# Designing a minibinder for an MmcQ/YjbR family protein

How does a small helical protein hold on to a surface that is both greasy and charged? The site on our target, an MmcQ/YjbR family DNA-binding protein from Chromobacteriaceae, mixes aromatic rings with lysines, an arginine and an aspartate. Burying rings pays, but stripping water from a charge is costly unless a partner replaces it.

Target: MPLPAALFDEMLDHARALPGAEFDVKWGGTRVVSIGGKMFLVCGEAGISYKVADDDFLALSGLPGVRPAPYLARARWVQVVSLEALAPDDIRRGIERSRQLVLSKLPKAQRQAWS

Starting binder, 94 residues: SEEELEEAFVKLVRAVKAGNEAAIEAALEEFAEALIRYLGLDPKDKKTIKEVIRPQFKQFAKAENKKETRKLFKEIIELIKFIFFGGDYDEDDQ

Predicted complex (target, then binder):
Amino acid sequence: MPLPAALFDEMLDHARALPGAEFDVKWGGTRVVSIGGKMFLVCGEAGISYKVADDDFLALSGLPGVRPAPYLARARWVQVVSLEALAPDDIRRGIERSRQLVLSKLPKAQRQAWS
Amino acid sequence: SEEELEEAFVKLVRAVKAGNEAAIEAALEEFAEALIRYLGLDPKDKKTIKEVIRPQFKQFAKAENKKETRKLFKEIIELIKFIFFGGDYDEDDQ
Repeated sequence: MPLPAALFDEMLDHARALPGAEFDVKWGGTRVVSIGGKMFLVCGEAGISYKVADDDFLALSGLPGVRPAPYLARARWVQVVSLEALAPDDIRRGIERSRQLVLSKLPKAQRQAWS
Repeated sequence: SEEELEEAFVKLVRAVKAGNEAAIEAALEEFAEALIRYLGLDPKDKKTIKEVIRPQFKQFAKAENKKETRKLFKEIIELIKFIFFGGDYDEDDQ
């Protein structure tokens, strides 16, 4: 049950509108969005991946259509592979939270530029 | 060194383009070992490193010049850093 192609564009458009967002295409077609050079959204063939809070990881990754992002469970990334449990707005809020989590780990000068 | 790592990468790309399975396996092994040394990764992760790289072979086959090969090299380094350092890898912390 692949995600609709339009959903990827919608989530990328949302992420790119956030302050300090940096868009790139990597690894032969994977669309990514970064803040301060650190990725907070990865959109590839398998799904939409973003960072979540430590406290949310088990609950989110256990939802239908959501899994630990391959190889990134220890970094607390999830991957949405279907809209079975999460609605598009849930993903938008997740992307916003991912940006904040990644931003919070940047050097102070960078954090202040995009707070 | 980055030069040794890039040389190992170039060998891998050439082997992939030639379709020589034995050369591919040897070059992939060498490149994974060089990555472990360069990035300070755990040698026990060598199998995972190779699994992460294999899906990228289709991009390696498409590289037509040195500039494209170097771009792929940088992208592979970024991928490995992302996987093993969770996106928290800082190039200045090397």

All structures and outcomes here are computed predictions, with no binding measurements behind them. Mutations are always in the binder, and each mutant is built from and compared with the reference, the best design so far.

## V52W and L79M

Can the binder's helices 3 and 4 take a larger and a more flexible side chain, respectively?

Prediction: The mutant ranks lower. Val52 rests against target Tyr71, and Leu79 against target Trp27. After mutation the binder cannot be placed reliably, so any crowding by tryptophan is conjecture.

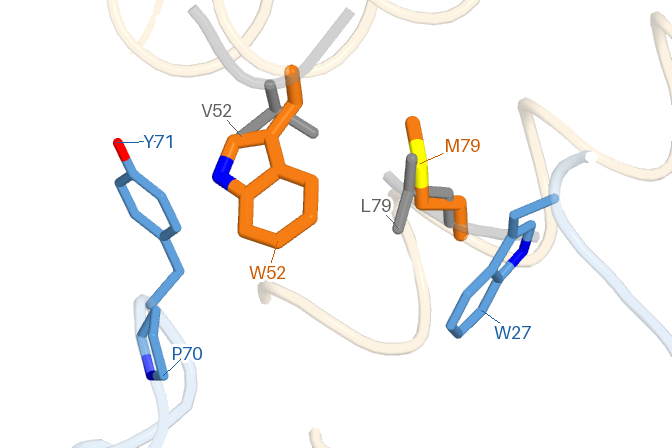
V52W and L79M near target Trp27 and Tyr71, with old side chains gray, new ones orange and target residues blue. Only one of the repeated predictions is pictured each time, with dashes for its possible hydrogen bonds; some don't hold up in repeat predictions, and the text doesn't count them.

## L79F and D88L

What does a more hydrophobic binder bring?

Prediction: Weaker binding is expected. Leucine cannot reproduce the salt bridge from loop residue Asp88 to target Lys105, and phenylalanine adds bulk where Leu79 meets target Trp27. The new binding geometry is uncertain.

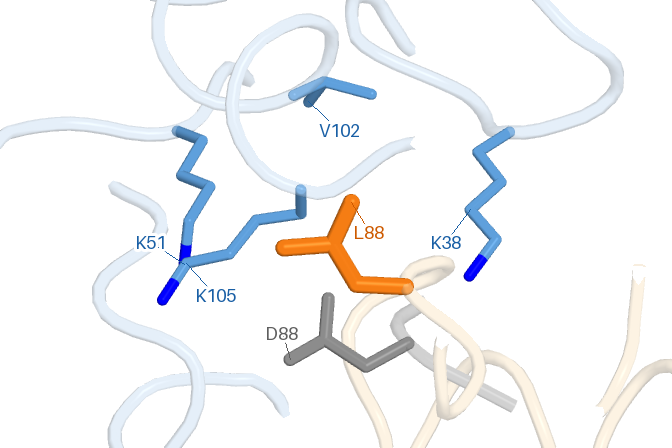
D88L near target Lys38, Lys51 and Lys105.

## E3K and Q59K

How does added positive charge fare?

Prediction: It ranks lower, with no dependable docking. Glu3 in helix 1 has no lasting target contact, while Gln59 in helix 3 touches target Gly28. Repulsion from this lysine-rich site is one possible cause.

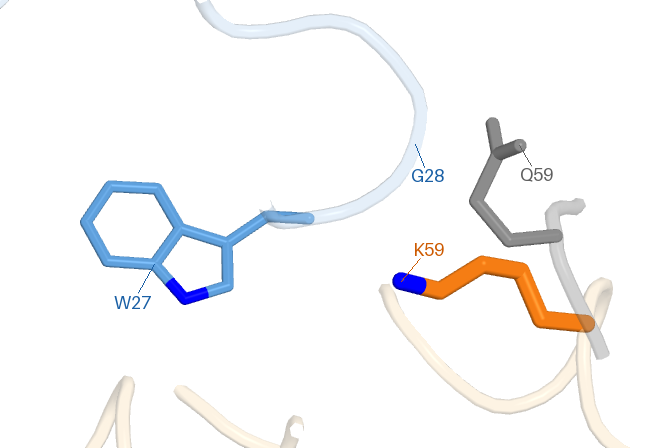
Q59K near target Trp27 and Gly28.

## E75S and D88E

What if one acid goes and another lengthens?

Prediction: The rank is about the same. In helix 4, Ser75 keeps Glu75's main-chain hydrogen bond to target Trp27 but loses the side-chain one. Residue 88 swaps its salt bridge from target Lys105 to Lys51. New contacts from binder Glu51, Gln56 and Phe82 may compensate.

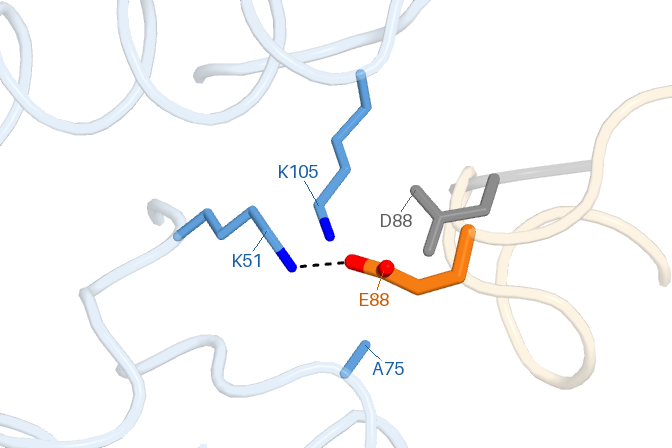
D88E among target Lys51, Ala75 and Lys105.

## T48V and E75S

And if that serine comes with a valine in helix 3?

Prediction: The mutant roughly ties with the reference. The binder shifts, but Val48 touches target Tyr71 as the similarly shaped threonine does, suggesting that the hydroxyl is dispensable. Ser75 again keeps its main-chain bond.

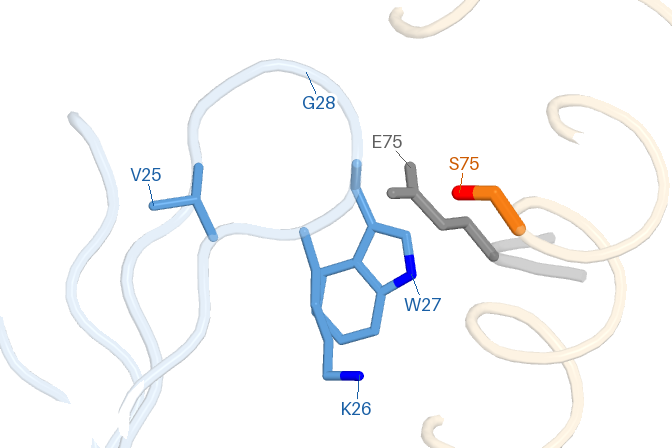
E75S beside target Lys26 and Trp27.

## E75D, F82L and D90N

What follows from shrinking two helix 4 residues and neutralizing a loop acid?

Prediction: A far stronger binder is expected, and it becomes the reference. Asp75 forms a salt bridge with target Lys26, despite the like charge of nearby target Asp24. Leu82 keeps target Leu72 and Trp77 while releasing Met39 and Val42, and Asn90 meets target Pro107. Binder Lys71 now pairs with target Asp24 and hydrogen-bonds to the Val25 backbone. This charge network plausibly helps, though no mutation can be credited alone.

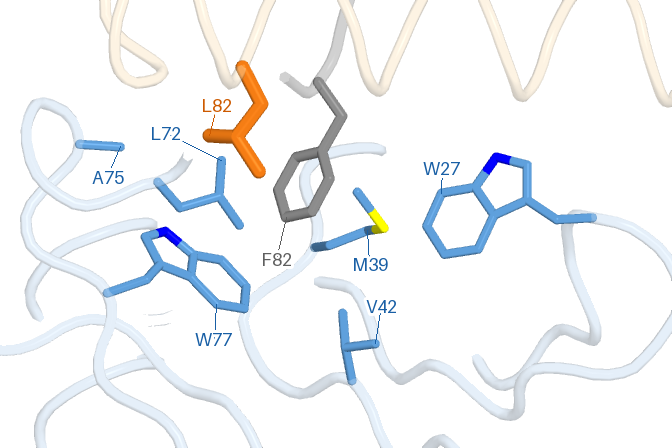
F82L among target Met39, Val42, Leu72 and Trp77.

## E51Q and D75E

How much do such conservative swaps matter?

Prediction: The mutant ranks far lower. Glu75 loses the salt bridge to target Lys26 yet stays near Asp24, so the longer acid may keep the repulsion without the reward. In helix 3, Gln51 only grazes target Tyr71, to which Glu51 hydrogen-bonds.

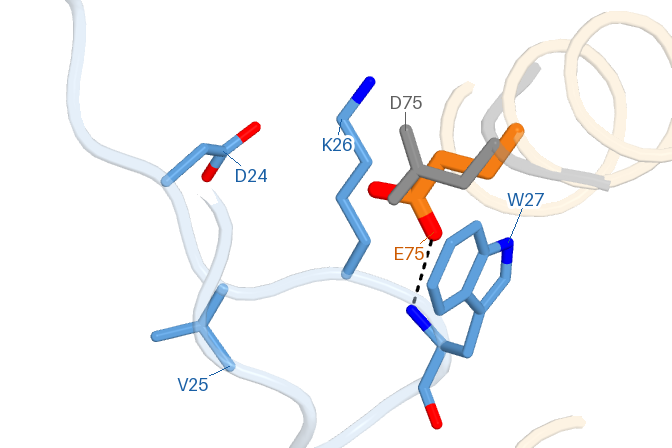
D75E beside target Asp24, Lys26 and Trp27.

## Q56I and F60Q

Suppose helix 3 gains a hydrophobic residue and the next loop loses one?

Prediction: This ranks higher and becomes the reference. Ile56 replaces glutamine against target Trp27, probably a better match for the ring. Gln60 reaches target Gly28, whereas Phe60 has no consistent partner. Binder Phe84 gains a main-chain hydrogen bond to target Arg74, while contacts from binder Gln59, Tyr89 and Asn90 lapse.

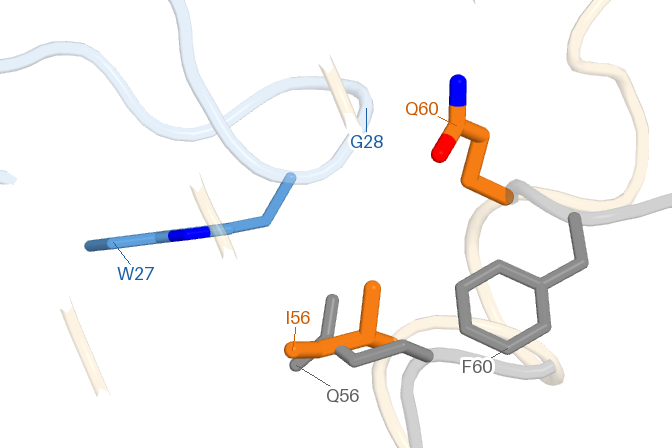
Q56I and F60Q beside target Trp27 and Gly28.

## K71L, I83M and F84L

What happens when all three helix 4 positions carry aliphatic chains?

Prediction: Expect a much weaker binder. Leu71 abandons the lysine's bonds to target Asp24 and Val25. Met83 keeps target Tyr71 but loses Leu72. Leu84 still bonds to target Arg74, as a main-chain interaction allows.

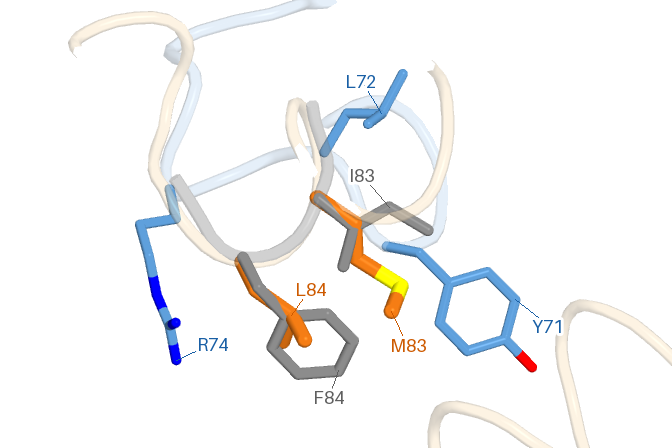
I83M and F84L near target Tyr71, Leu72 and Arg74.

## K71L and D75V

Can hydrophobic contact stand in for charge pairing?

Prediction: The design falls far in rank. Both new residues touch target Val25, and Val75 also meets Trp27, but the salt bridges to target Asp24 and Lys26 vanish. Binder Glu78 turns from target Lys26 to Lys38. The added packing seems poor compensation.

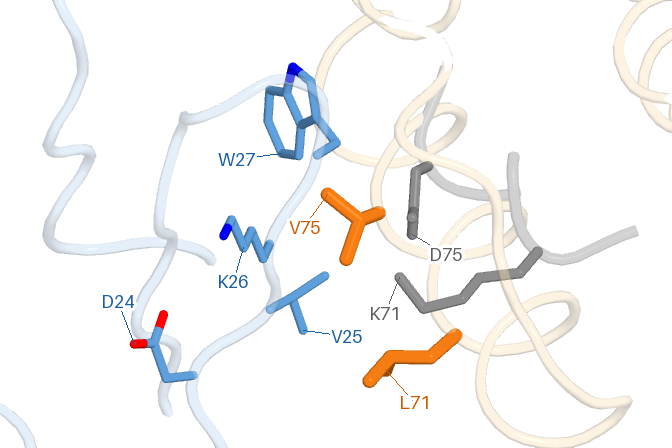
D75V and K71L along target Asp24, Val25, Lys26 and Trp27.

## L72E and D75T

Could the acid sit earlier in helix 4?

Prediction: Far weaker binding is expected, and the complex is poorly defined. Glutamate puts a charge where binder Leu72 covers target Trp27, and threonine lacks the charge to pair with target Lys26. Either could hurt.

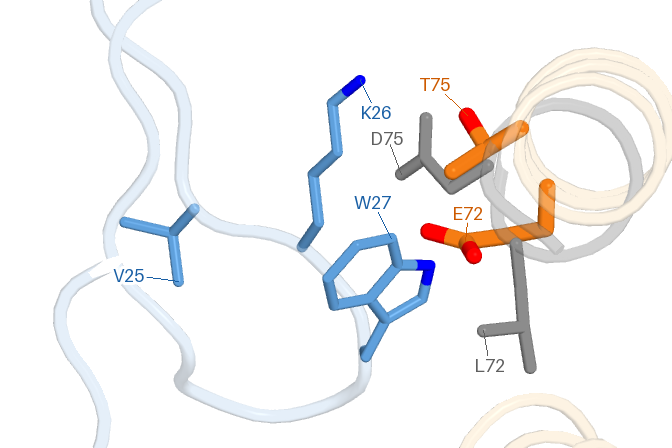
D75T and L72E near target Lys26 and Trp27.

## I56V and I76R

How does target Trp27 respond to new neighbors?

Prediction: The mutant ranks much lower, with no trustworthy placement. Valine offers the ring less surface than Ile56. Ile76 in helix 4 hardly reaches it, so arginine might instead disturb the binder's fold or repel target Lys26.

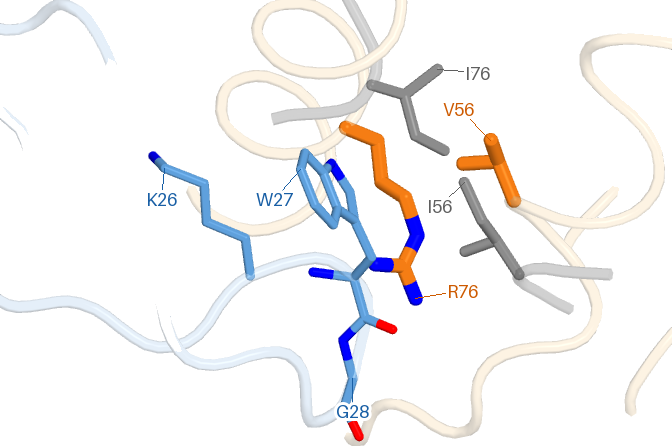
I56V and I76R, laid onto the reference's pose, near target Lys26 and Trp27.

## K71Y and I83L

What about an aromatic ring and an isomer?

Prediction: A much weaker binder is expected. Leu83 retains isoleucine's contacts with target Tyr71 and Leu72, but the binder's new Tyr71 finds no stable partner. Losing the lysine's bonds to target Asp24 and Val25 is the likelier cause, and new contacts from binder Gln59 do not rescue it.

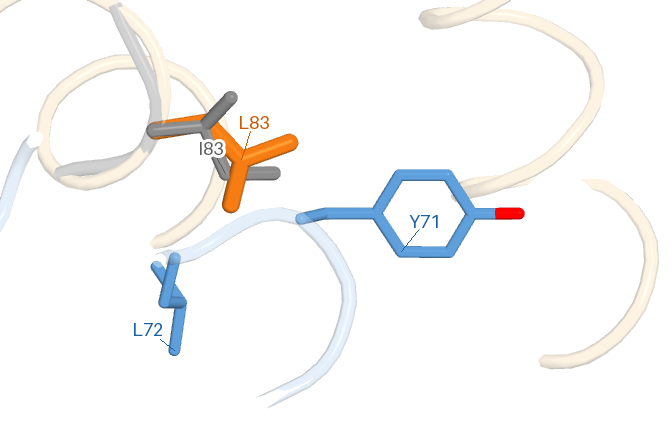
I83L against target Tyr71 and Leu72.

## D75N and I83W

What do an amide and a large ring do here?

Prediction: The rank drops sharply, and the binder's position is unresolved. Asparagine keeps aspartate's shape without the charge that pairs with target Lys26. Tryptophan may be too bulky for Ile83's place against target Tyr71 and Leu72.

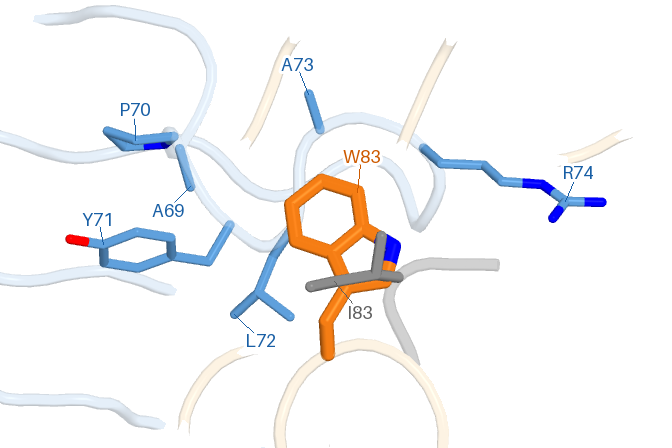
I83W near target Tyr71, Leu72 and Arg74.

## E51L, I56L and I83A

Can hydrophobic bulk move from helix 4 to helix 3?

Prediction: The mutant ranks lower. Leu51 lies against target Tyr71, which Glu51 now only brushes, and Leu56 keeps target Trp27. Ala83, however, scarcely reaches target Tyr71 and Leu72, perhaps leaving a gap.

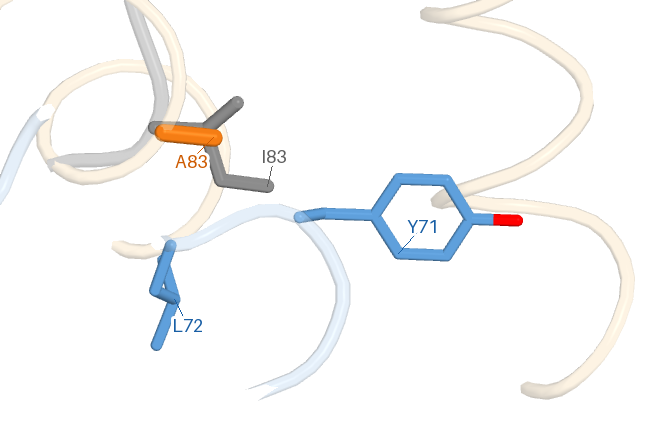
I83A beside target Tyr71 and Leu72.

## D75K and I83V

What if one charge reverses and one side chain shortens?

Prediction: Much weaker binding is expected, without a reliable model of the complex. Lys75 might attract target Asp24, but it would repel Lys26, the aspartate's partner. Valine offers target Tyr71 and Leu72 less surface.

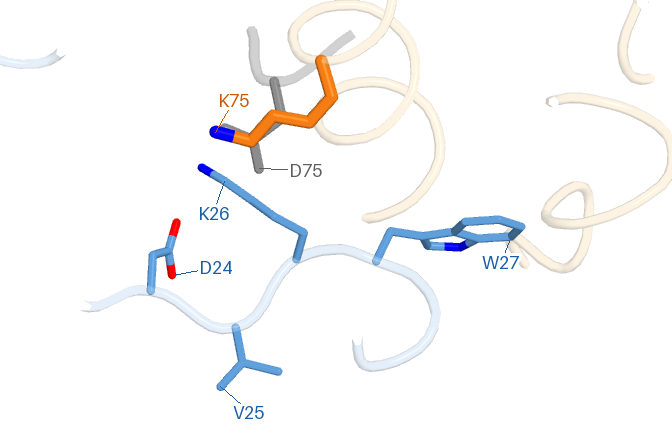
D75K near target Asp24 and Lys26.

## E51W and I56P

How does helix 3 take two cyclic residues?

Prediction: It ranks below the reference. Trp51 skims target Tyr71 as glutamate does, and Pro56 still meets target Trp27. These contacts do not explain the drop; proline may strain the helix.

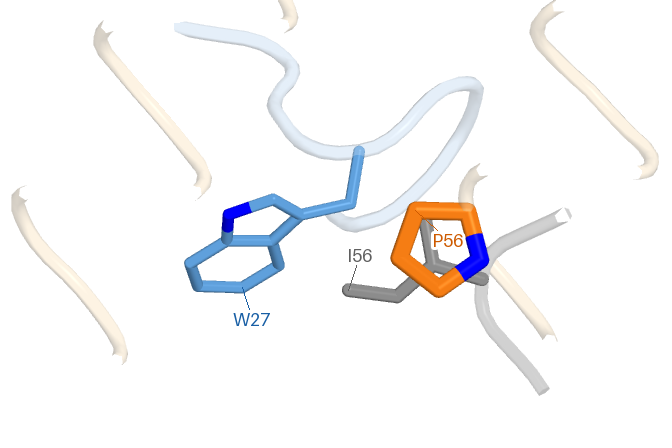
I56P beside target Trp27.

## I56A, L72F and E78P

And alanine in helix 3, with phenylalanine and proline in helix 4?

Prediction: The mutant is expected to bind far more weakly. Phe72 retains target Trp27, but Ala56 nearly loses it. Pro78 gives up glutamate's salt bridge to target Lys26 and contact with Met39, and may distort its helix.

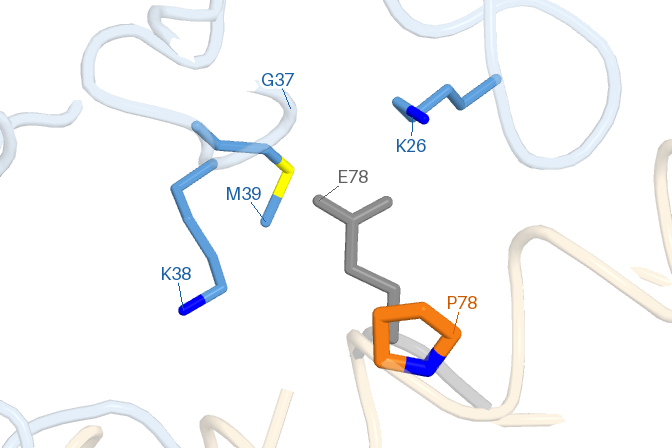
E78P near target Lys26, Lys38 and Met39.

## What does this target want?

The best design carries E75D, F82L, D90N, Q56I and F60Q. It ranks far above the start, with a confidently predicted interface.

Final binder: SEEELEEAFVKLVRAVKAGNEAAIEAALEEFAEALIRYLGLDPKDKKTIKEVIRPIFKQQAKAENKKETRKLFKDIIELIKLIFFGGDYNEDDQ

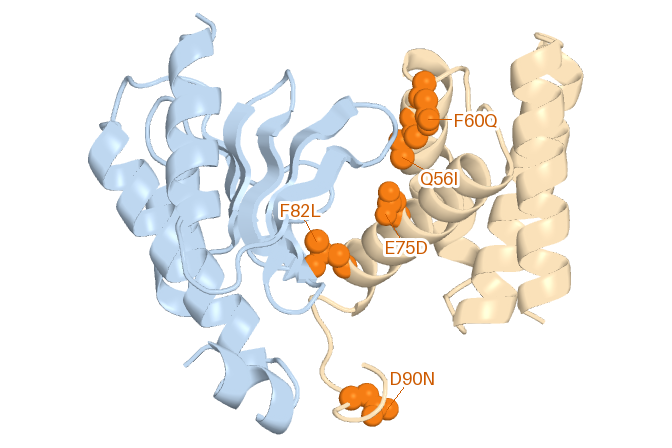
The final complex, target pale blue and binder pale orange, with side chains that differ from the start as orange spheres.

Every mutant combines mutations, so preferences at single positions are inferences. The predictions favor aliphatic side chains around the target's rings: binder Ile56, Leu72 and Leu79 against Trp27, and binder Val52 and Ile83 against Tyr71, where position 48 accepts threonine or valine. Binder Leu82 covers target Leu72, Ala75 and Trp77, with Gln60 at target Gly28 and the Phe84 backbone at target Arg74.

They also favor matched charges along the target's strand: binder Lys71 for Asp24, and binder Asp75 and Glu78 for Lys26. At position 75, both the charge and the short reach seem to count. The predictions argue against removing these charges, placing charged residues at 72 or 76, resizing the isoleucines at 56 and 83, or putting proline into the interface helices.